The target was a TfoX N-terminal domain-containing protein from Bacteroidota.

Target sequence: MSYNEKLANRVREIIALTHDRVEEKKMFGGLCFMVNDKMCVGIEIERMMVRLDPAVYDAALEKDGCTPMDFTGKVMKGYVFVDAAVLNTNKKLDYWVQLALDFNKRAKPSKKKK

Starting minibinder: LKLAIRRMRELKGLDIKKASPRTQFAYSTFELILPESENQDDAMLEGYGRAVLDTVREEVRRANQ

Folding the sequences together gives this model.
Amino acid sequence: MSYNEKLANRVREIIALTHDRVEEKKMFGGLCFMVNDKMCVGIEIERMMVRLDPAVYDAALEKDGCTPMDFTGKVMKGYVFVDAAVLNTNKKLDYWVQLALDFNKRAKPSKKKK
Amino acid sequence: LKLAIRRMRELKGLDIKKASPRTQFAYSTFELILPESENQDDAMLEGYGRAVLDTVREEVRRANQ
């Protein structure tokens, strides 16, 4: 398993304060917290992936330790990586997790199939 | 969307464990996003999936040297 277990435990506790039914999926290279059957937060060894509302995406990218989720120049808009190094306090971690949860509540699954 | 699903099937035929952790994470992310984003931005999803596929092929090739 290749993910930051201490960070994952911290995120799990935050989500549990407001949500009872959370699925954790092991991924290659990480762990993903699925909320409302949608990707919410991903955990790697050195960074956390956060799914954001498009409306706050550009402002989030200005924050310290936040970068676009891209792969070889192909950007998935609405997703960011946040360096684990800037998540060293519970206040900073909670900020990002709450943004992810806020968007997740508004994302409805009615469009996932034809 | 059929192209993105095809990219995922091609990826499953490759030895992802030989790819780097960053590439492995991108692979798993693509797998999880594919059913969520079907109707929203097919071109973006297809581009991301192709980038993952090409990179996994390259990294597996290097690891086998």
């Amino acid at each position: 398993m290749s993910y930051n277990e201490k960070l994952a435990n911290r995120v799990r506790e935050i989500i549990a304060l407001t949500h009872d039914r959370v699925e954790e999926k092991k991924m290659f290279g990480g762990l993903c917290f699925m909320v409302n059957d949608k990707m919410c937060v991903g955990i790697e060894i050195e960074r956390m992936m956060v799914r954001l509302d498009p409306a706050v995406y550009d402002a989030a990218l200005e924050k310290d330790g936040c970068t676009p989720m891209d792969f070889t120049g192909k950007v998935m808009k609405g997703y960011v990586f946040v360096d684990a190094a800037v998540l060293n306090t519970n206040k900073k971690l909670d900020y990002w997790v709450q943004l992810a949860l806020d968007f997740n509540k508004r994302a409805k699954p009615s469009k996932k199939k034809k | 969307l059929k192209l993105a699903i095809r990219r995922m099937r091609e990826l499953k035929g490759l030895d992802i464990k030989k790819a780097s952790p960053r590439t492995q994470f991108a692979y798993s992310t693509f797998e999880l996003i594919l059913p969520e984003s079907e109707n929203q931005d097919d071109a973006m999803l297809e581009g991301y999936g192709r980038a993952v596929l090409d990179t996994v092929r390259e990294e597996v090739r290097r690891a086998n040297q």

Every structure here was computed, and every verdict on binding is a prediction drawn from a modeled interface rather than a measurement.

Round 1 applied Arg22→Ile + Ala51→Leu to the starting binder, the first baseline. Arg22, in helix 2, lay near the like-charged target Arg47, and Ala51, in helix 3, rested on target Lys74. Predicted binding was reduced, and the pair was discarded. Both new side chains met target Phe71, while binder Ile33 lost touch with target Met76. Removing a possible repulsion and adding hydrophobic bulk apparently did not make up for the altered packing.

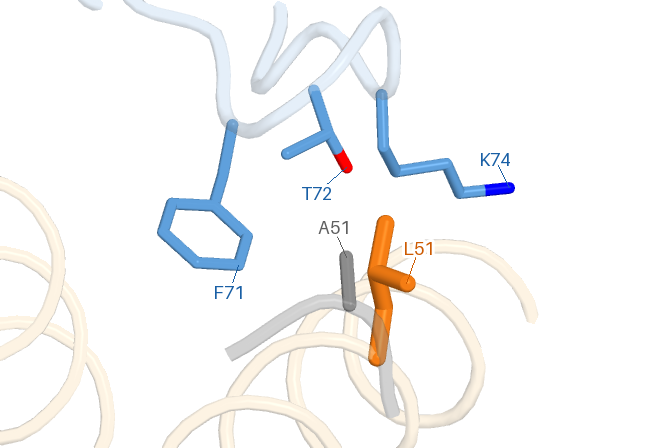
Ala51→Leu beside target Phe71, Thr72 and Lys74, with the old side chain gray, the new one orange and target residues blue. Here and below, any dashes link polar atoms that lie close in one sampled model; the description keeps to bonds found in a majority of the models.

Round 2 tested Leu45→Val + Tyr48→Ala in helix 3, where Leu45 grazed target Met76 and Tyr48 lay against Phe71 and Met76. The mutations were predicted to impair binding and were dropped. Val45 made no lasting contact, Ala48 reached only Phe71, and binder Thr23 and Thr55 came away from that ring. The tyrosine had probably filled space that a methyl group could not.

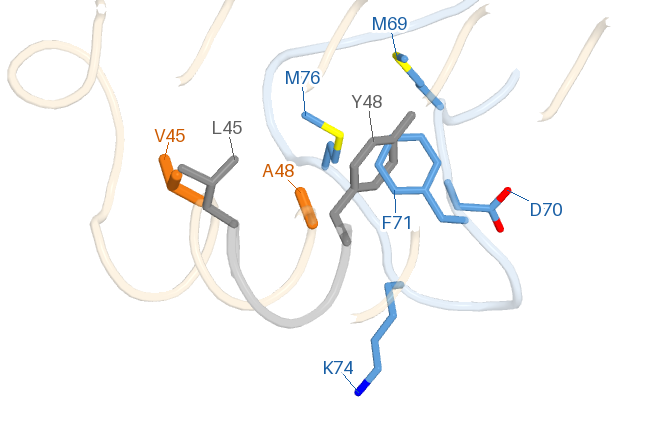
Tyr48→Ala + Leu45→Val with target Met69, Phe71 and Met76.

Round 3 combined Lys17→Arg + Gln40→Val + Met44→Asp. Of the two loop residues, Lys17 touched target Phe28 and Gln40 had no steady partner, while Met44 in helix 3 leaned on target Met76 and Lys77. Predicted binding was improved, and this design became the baseline. Arg17 stayed on Phe28, Val40 reached Met76, and Asp44 only skimmed the surface. Binder Pro35 also gained a backbone hydrogen bond to target Lys111. Valine may have taken over covering Met76 while aspartate offered a charge complementary to Lys77, although no mutation was tested alone.

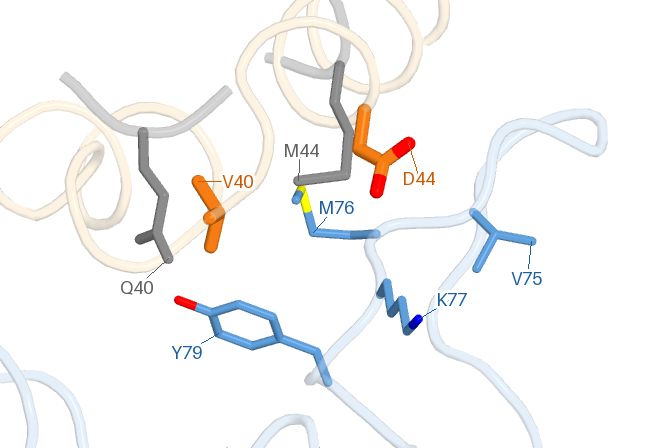
Met44→Asp + Gln40→Val near target Val75, Met76, Lys77 and Tyr79.

In round 4, Thr23→Ser + Ile33→Met altered helix 2, where Thr23 touched target Phe71 and Ile33 sat among target Met39, Met76 and Tyr79. Predicted binding was essentially unchanged, so the baseline stood. Both replacements kept the same partners, suggesting tolerance for conservative changes, though binder Thr29, Leu32 and Glu36 lost some packing.

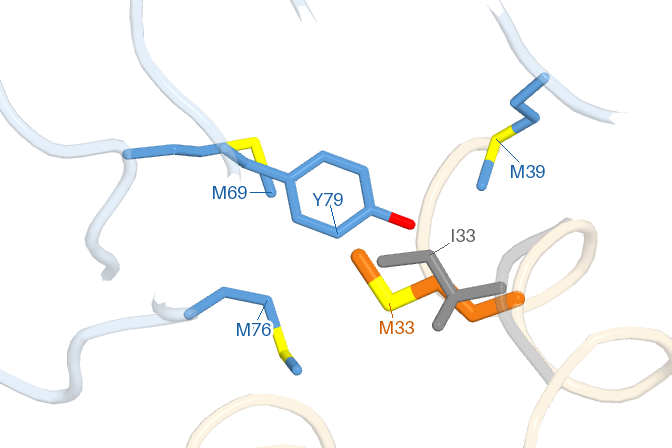
Ile33→Met among target Met39, Met69, Met76 and Tyr79.

Round 5 introduced Asn39→Asp + Tyr48→Phe. The binder's loop residue Asn39 lay against target Ala107 and Lys108, hydrogen-bonding to the latter's backbone, and Tyr48 now spanned target Met69, Asp70, Phe71 and Met76. The pair was predicted to impair binding and was set aside. Phe48 kept the tyrosine's partners, but Asp39 lost the hydrogen bond and most of its contact. That was the likelier cause, since a carboxylate cannot donate a hydrogen bond as an amide does.

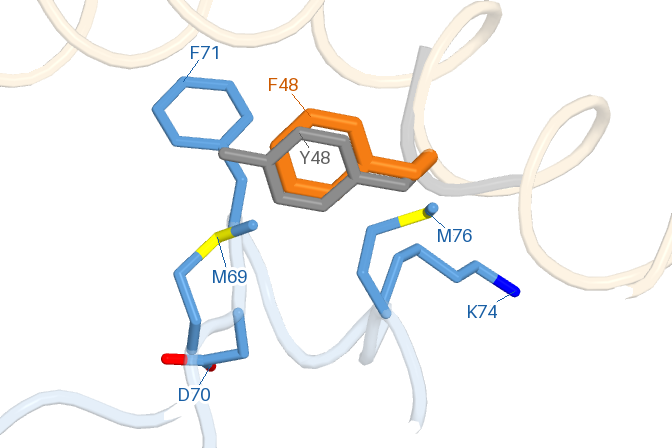
Tyr48→Phe against target Met69, Asp70, Phe71 and Met76.

Phe25→Tyr + Gly47→Gln followed in round 6. Binder Phe25 was surrounded by target Met27, Gly29, Gly30, Gly42, Glu44, Met49 and Phe81, whereas Gly47 merely brushed target Lys74. Predicted binding was reduced, and neither mutation was kept. Tyr25 touched target Phe28 but no longer reached Gly30, Gly42, Met49 or Phe81, and Gln47 added no contact. This close, largely nonpolar pocket probably had little room for a hydroxyl group.

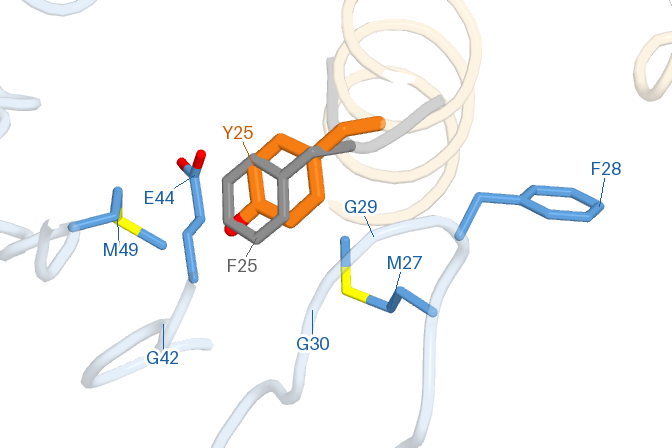
Phe25→Tyr with target Met27, Phe28, Gly42, Glu44 and Met49.

Round 7 tried Gln24→Tyr + Ala51→Arg, replacing a glutamine that rested on target Phe28 and an alanine next to target Phe71 and Lys74. This combination was predicted to impair binding, leaving the baseline in place. Tyr24 added contact with target Met27 and Arg51 hydrogen-bonded to target Thr72. However, binder Ile16 and Arg17 left Phe28, and Phe25 lost target Met49. The larger side chains seemed to win their contacts at the expense of existing ones.

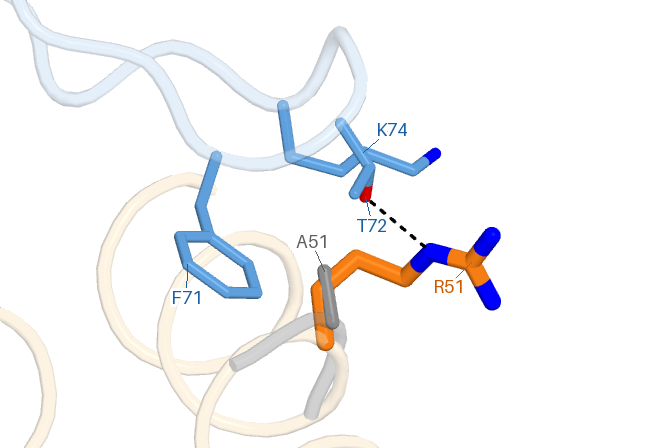
Ala51→Arg beside target Phe71, Thr72 and Lys74.

Round 8 made Asn39→Asp + Val52→Met, changing the asparagine bonded to the backbone of target Lys108 and a helix 3 valine on target Phe71. Predicted binding was reduced and the design was dropped. Met52 still touched Phe71, but Asp39 lost its hydrogen bond, as did binder Pro35 with target Lys111. Together with round 5, this suggested that the amide helped hold the binder's loop against the target's C-terminal stretch.

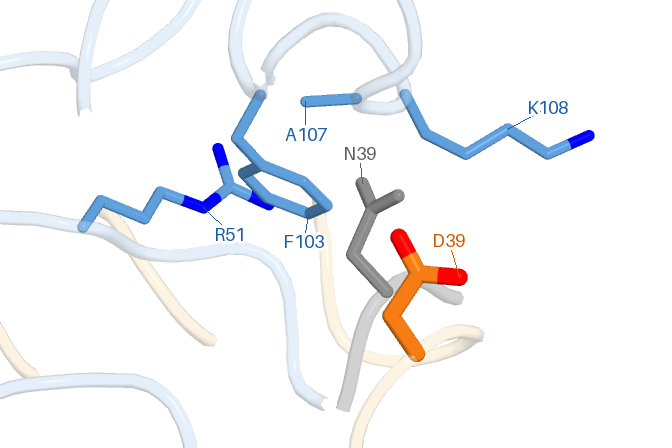
Asn39→Asp near target Arg51, Phe103, Ala107 and Lys108.

Round 9 brought together Arg22→Glu + Asp44→Leu + Ala51→Met. Arg22 lay against target Arg47, Asp44 skimmed target Val75, Met76 and Lys77, and Ala51 adjoined target Phe71 and Lys74. Predicted binding was greatly reduced, and all three were discarded. Glu22 settled on Phe71 instead of pairing with Arg47, Leu44 met Met76 and Lys77, and Met51 kept only Lys74. Binder Phe25 lost part of its pocket, which may have mattered more than any relief of charge repulsion.

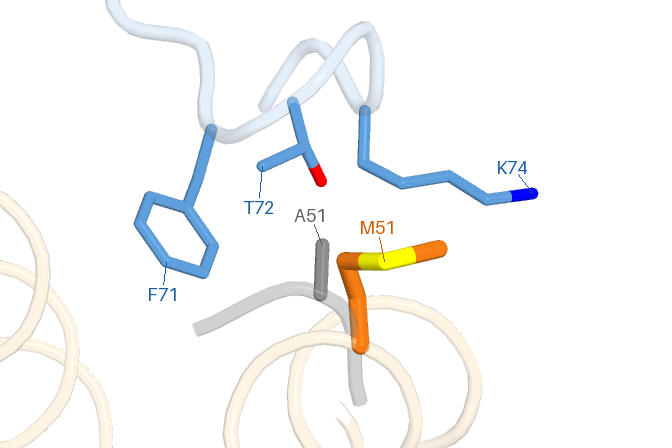
Ala51→Met next to target Phe71, Thr72 and Lys74.

In round 10 the mutations were Thr29→Tyr + Glu38→Tyr + Tyr48→Ile. Thr29 touched target Met69, the loop residue Glu38 touched target Lys111, and Tyr48 covered the target's Phe71 and Met76 patch. The set was predicted to impair binding severely and was rejected. No reliable model of the complex emerged, so contacts could not explain the result.

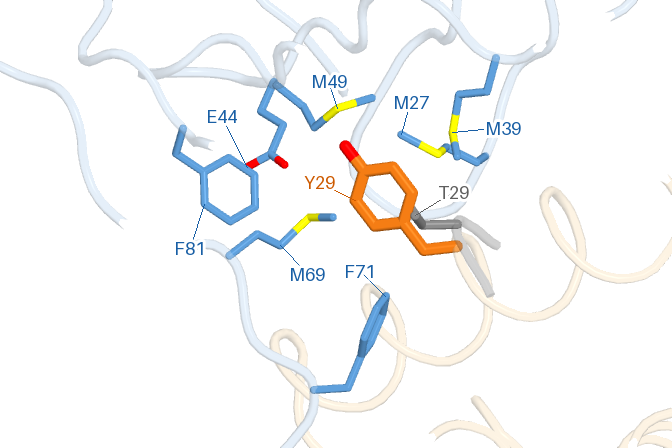
Thr29→Tyr with target Met27, Met39, Met49 and Met69.

Round 11 examined Arg17→Glu + Arg22→Gln + Glu36→Gln. The arginines rested on target Phe28 and Arg47, respectively, while Glu36, in a loop, formed a salt bridge with target Arg51 and a hydrogen bond to the backbone of target Met39. Predicted binding was reduced, so the baseline remained. Glu17 left the target and Gln22 only grazed Phe71. Gln36 bonded to the target backbone at Asp37 and Met39 but lacked the charge for a salt bridge. Any of these losses could have contributed.

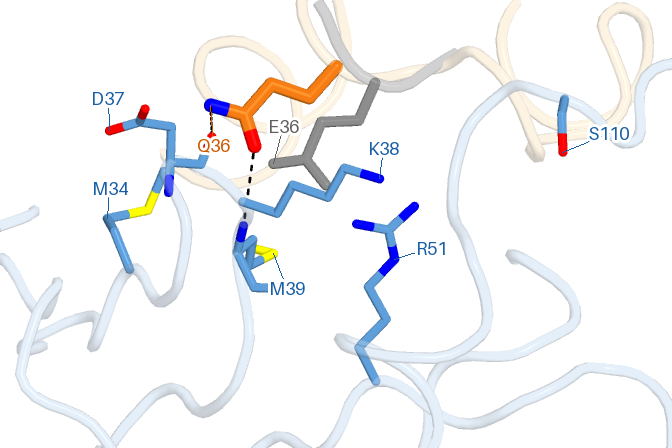
Glu36→Gln among target Asp37, Lys38, Met39 and Arg51.

Round 12, Ile33→Thr + Val40→Arg, changed two binder residues that shared target Met76, with Ile33 also touching Met39 and Tyr79. The pair was predicted to impair binding and was not retained. Thr33 fell short of Tyr79, Arg40 found no steady partner, and the intervening loop lost its hold on target Lys111. Polar side chains probably suited this hydrophobic patch poorly.

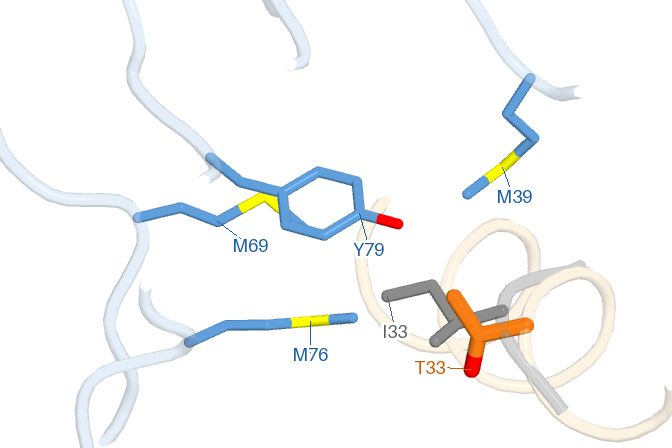
Ile33→Thr facing target Met39, Met76 and Tyr79.

Round 13 tested Glu31→Ala + Ile33→Met in helix 2. Glu31 had no lasting target contact, and Ile33 occupied the target's Met39, Met76 and Tyr79 patch. Predicted binding was improved, and both mutations entered the baseline. Ala31 stayed clear of the target and Met33 kept the isoleucine's partners, while binder Asp44 gained a salt bridge to target Lys77 and a hydrogen bond to its backbone. Since Met33 had brought no gain alongside Ser23 in round 4, either the helix-favoring alanine helped here or the serine had masked a benefit there.

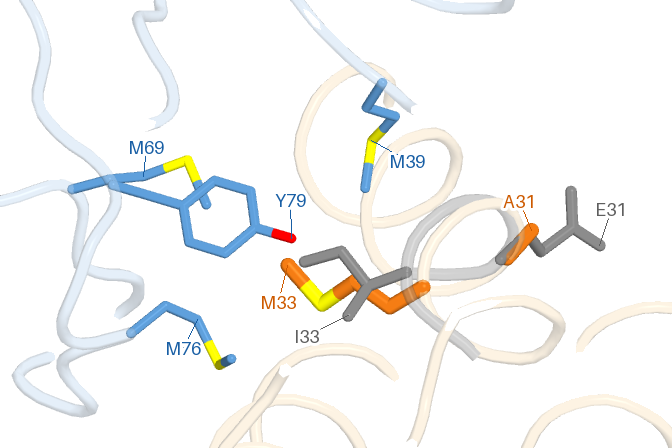
Ile33→Met + Glu31→Ala with target Met39, Met69, Met76 and Tyr79.

Round 14 made Lys2→Arg + Ala43→Glu, in helices 1 and 3, at positions without steady target contact. The mutations were predicted to improve binding and were carried forward. Neither new residue engaged the target, but binder Gln24 gained a hydrogen bond to the backbone of target Gly29, and Asp44 settled against target Lys77. The effect was presumably indirect, and the contacts did not reveal how it arose.

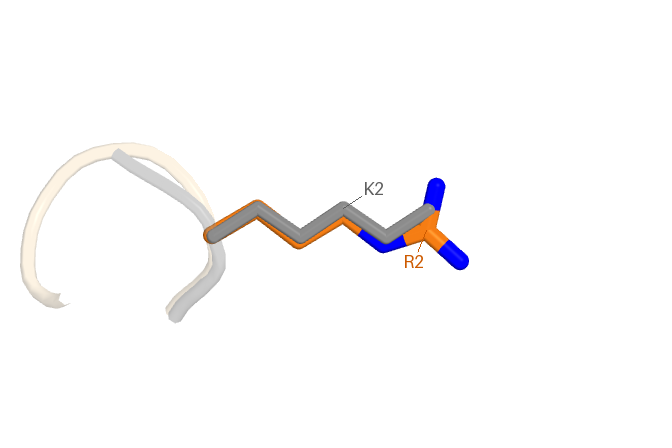
Lys2→Arg, with no target residue near enough to be drawn.

In round 15, Met33→Leu + Asp44→Trp replaced the methionine on target Met39, Met76 and Tyr79 and the aspartate paired with target Lys77. Predicted binding was sharply reduced, and the pair was dropped. Leu33 preserved the methionine's contacts. Trp44 lay across target Lys74, Val75 and Met76 and hydrogen-bonded to the Val75 backbone, but gave up Lys77. The broad ring was probably a poor exchange for a well-placed charge.

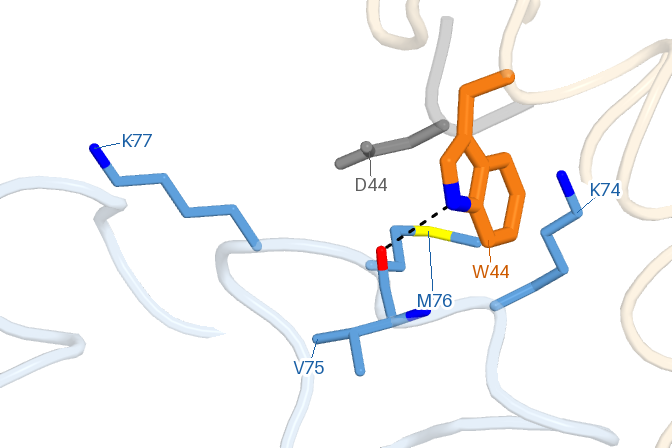
Asp44→Trp along target Lys74, Val75, Met76 and Lys77.

Round 16 tried Thr29→Ile + Val52→Tyr. Thr29 now lightly touched target Met27, Met39, Met49 and Met69, and Val52 rested on target Phe71. These mutations were predicted to impair binding greatly and were discarded. The binder could not be placed with confidence, so crowding by the larger side chains remained only a conjecture.

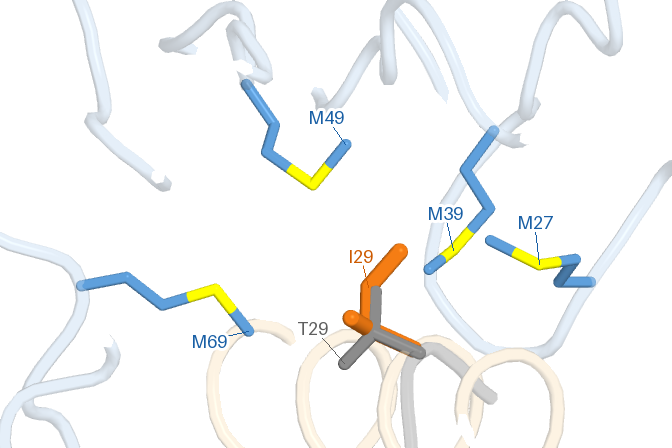
Thr29→Ile among target Met27, Met39, Met49 and Met69.

Round 17 combined Ala26→Leu + Gly47→Glu + Tyr48→Ile. Ala26 touched target Phe71, Gly47 brushed target Lys74, and Tyr48 covered target Met69, Phe71 and Met76. Predicted binding was much reduced, and the baseline held. Leu26 reached Met69 and Glu47 formed a salt bridge with Lys74, but Ile48 lost Met69, binder Thr23 left Phe71, and Met33 left Met76. The new charge pair apparently could not offset the disturbed hydrophobic packing.

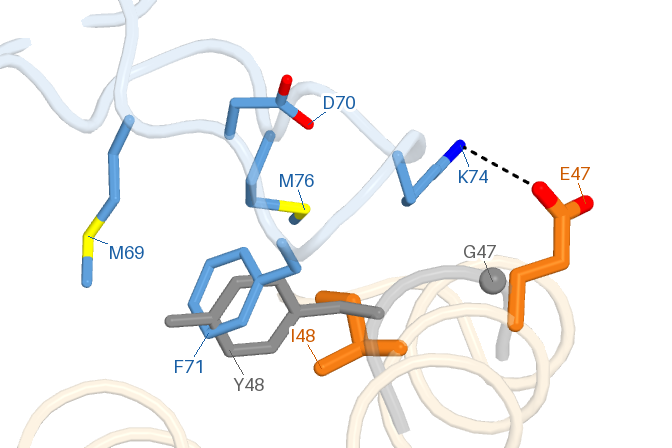
Tyr48→Ile + Gly47→Glu with target Met69, Phe71, Lys74 and Met76.

Round 18 introduced Leu1→Arg + Arg22→Pro + Thr29→Arg. Leu1 had no steady partner, Arg22 lay on target Arg47, and Thr29 bordered the target's methionine cluster. The trio was predicted to impair binding severely and was rejected. Arg1 stayed free and Pro22 grazed target Phe71. Arg29 formed a salt bridge with target Glu44 but also approached the like-charged Arg47, while binder Phe25 lost target Met27 and Gly42. A long, charged side chain may have displaced Phe25, and proline may have distorted helix 2.

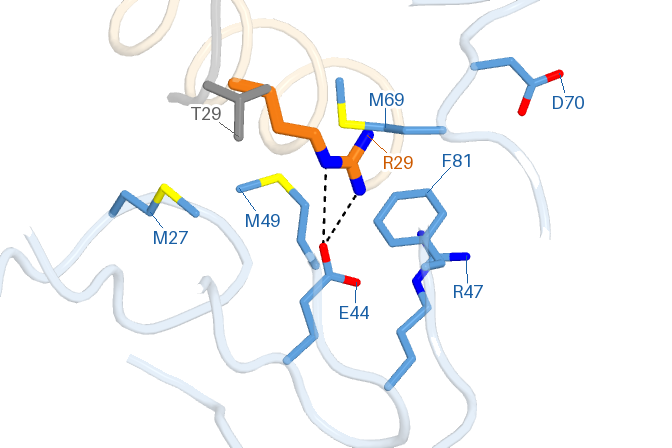
Thr29→Arg near target Glu44, Arg47, Met69 and Phe81.

The best design was the baseline from round 14, with predicted binding greatly improved over the start and a confidently modeled interface. It carried Lys2→Arg + Lys17→Arg + Glu31→Ala + Ile33→Met + Gln40→Val + Ala43→Glu + Met44→Asp.

Final sequence: LRLAIRRMRELKGLDIRKASPRTQFAYSTFALMLPESENVDDEDLEGYGRAVLDTVREEVRRANQ

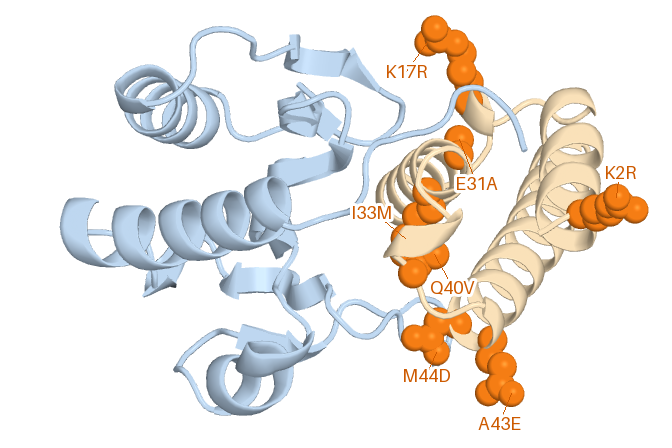
The final complex, with the target pale blue, the binder pale orange and side chains that differ from the start as orange spheres.

The predictions favored a closely fitted hydrophobic center. This meant phenylalanine at binder position 25 for the target's Met27, Met49 and Phe81 pocket, tyrosine at 48 over target Phe71 and Met76, and methionine or isoleucine at 33 with valine at 40 against target Met76 and Tyr79. Compact residues were preferred at binder positions 26, 29, 51 and 52, where every design with a larger one fared worse, although other mutations always accompanied it.

Around that center, the predictions favored binder Arg17 on target Phe28, acidic Glu36 and Asp44 opposite target Arg51 and Lys77, and the Asn39 amide on the backbone of target Lys108. They disfavored designs that put a hydroxyl on Phe25, made positions 33 and 40 polar, removed the ring at 48, or replaced Arg22, despite its like-charged neighbor. New salt bridges and hydrogen bonds brought no predicted gain when the packing around Phe25 or Tyr48 was lost in exchange.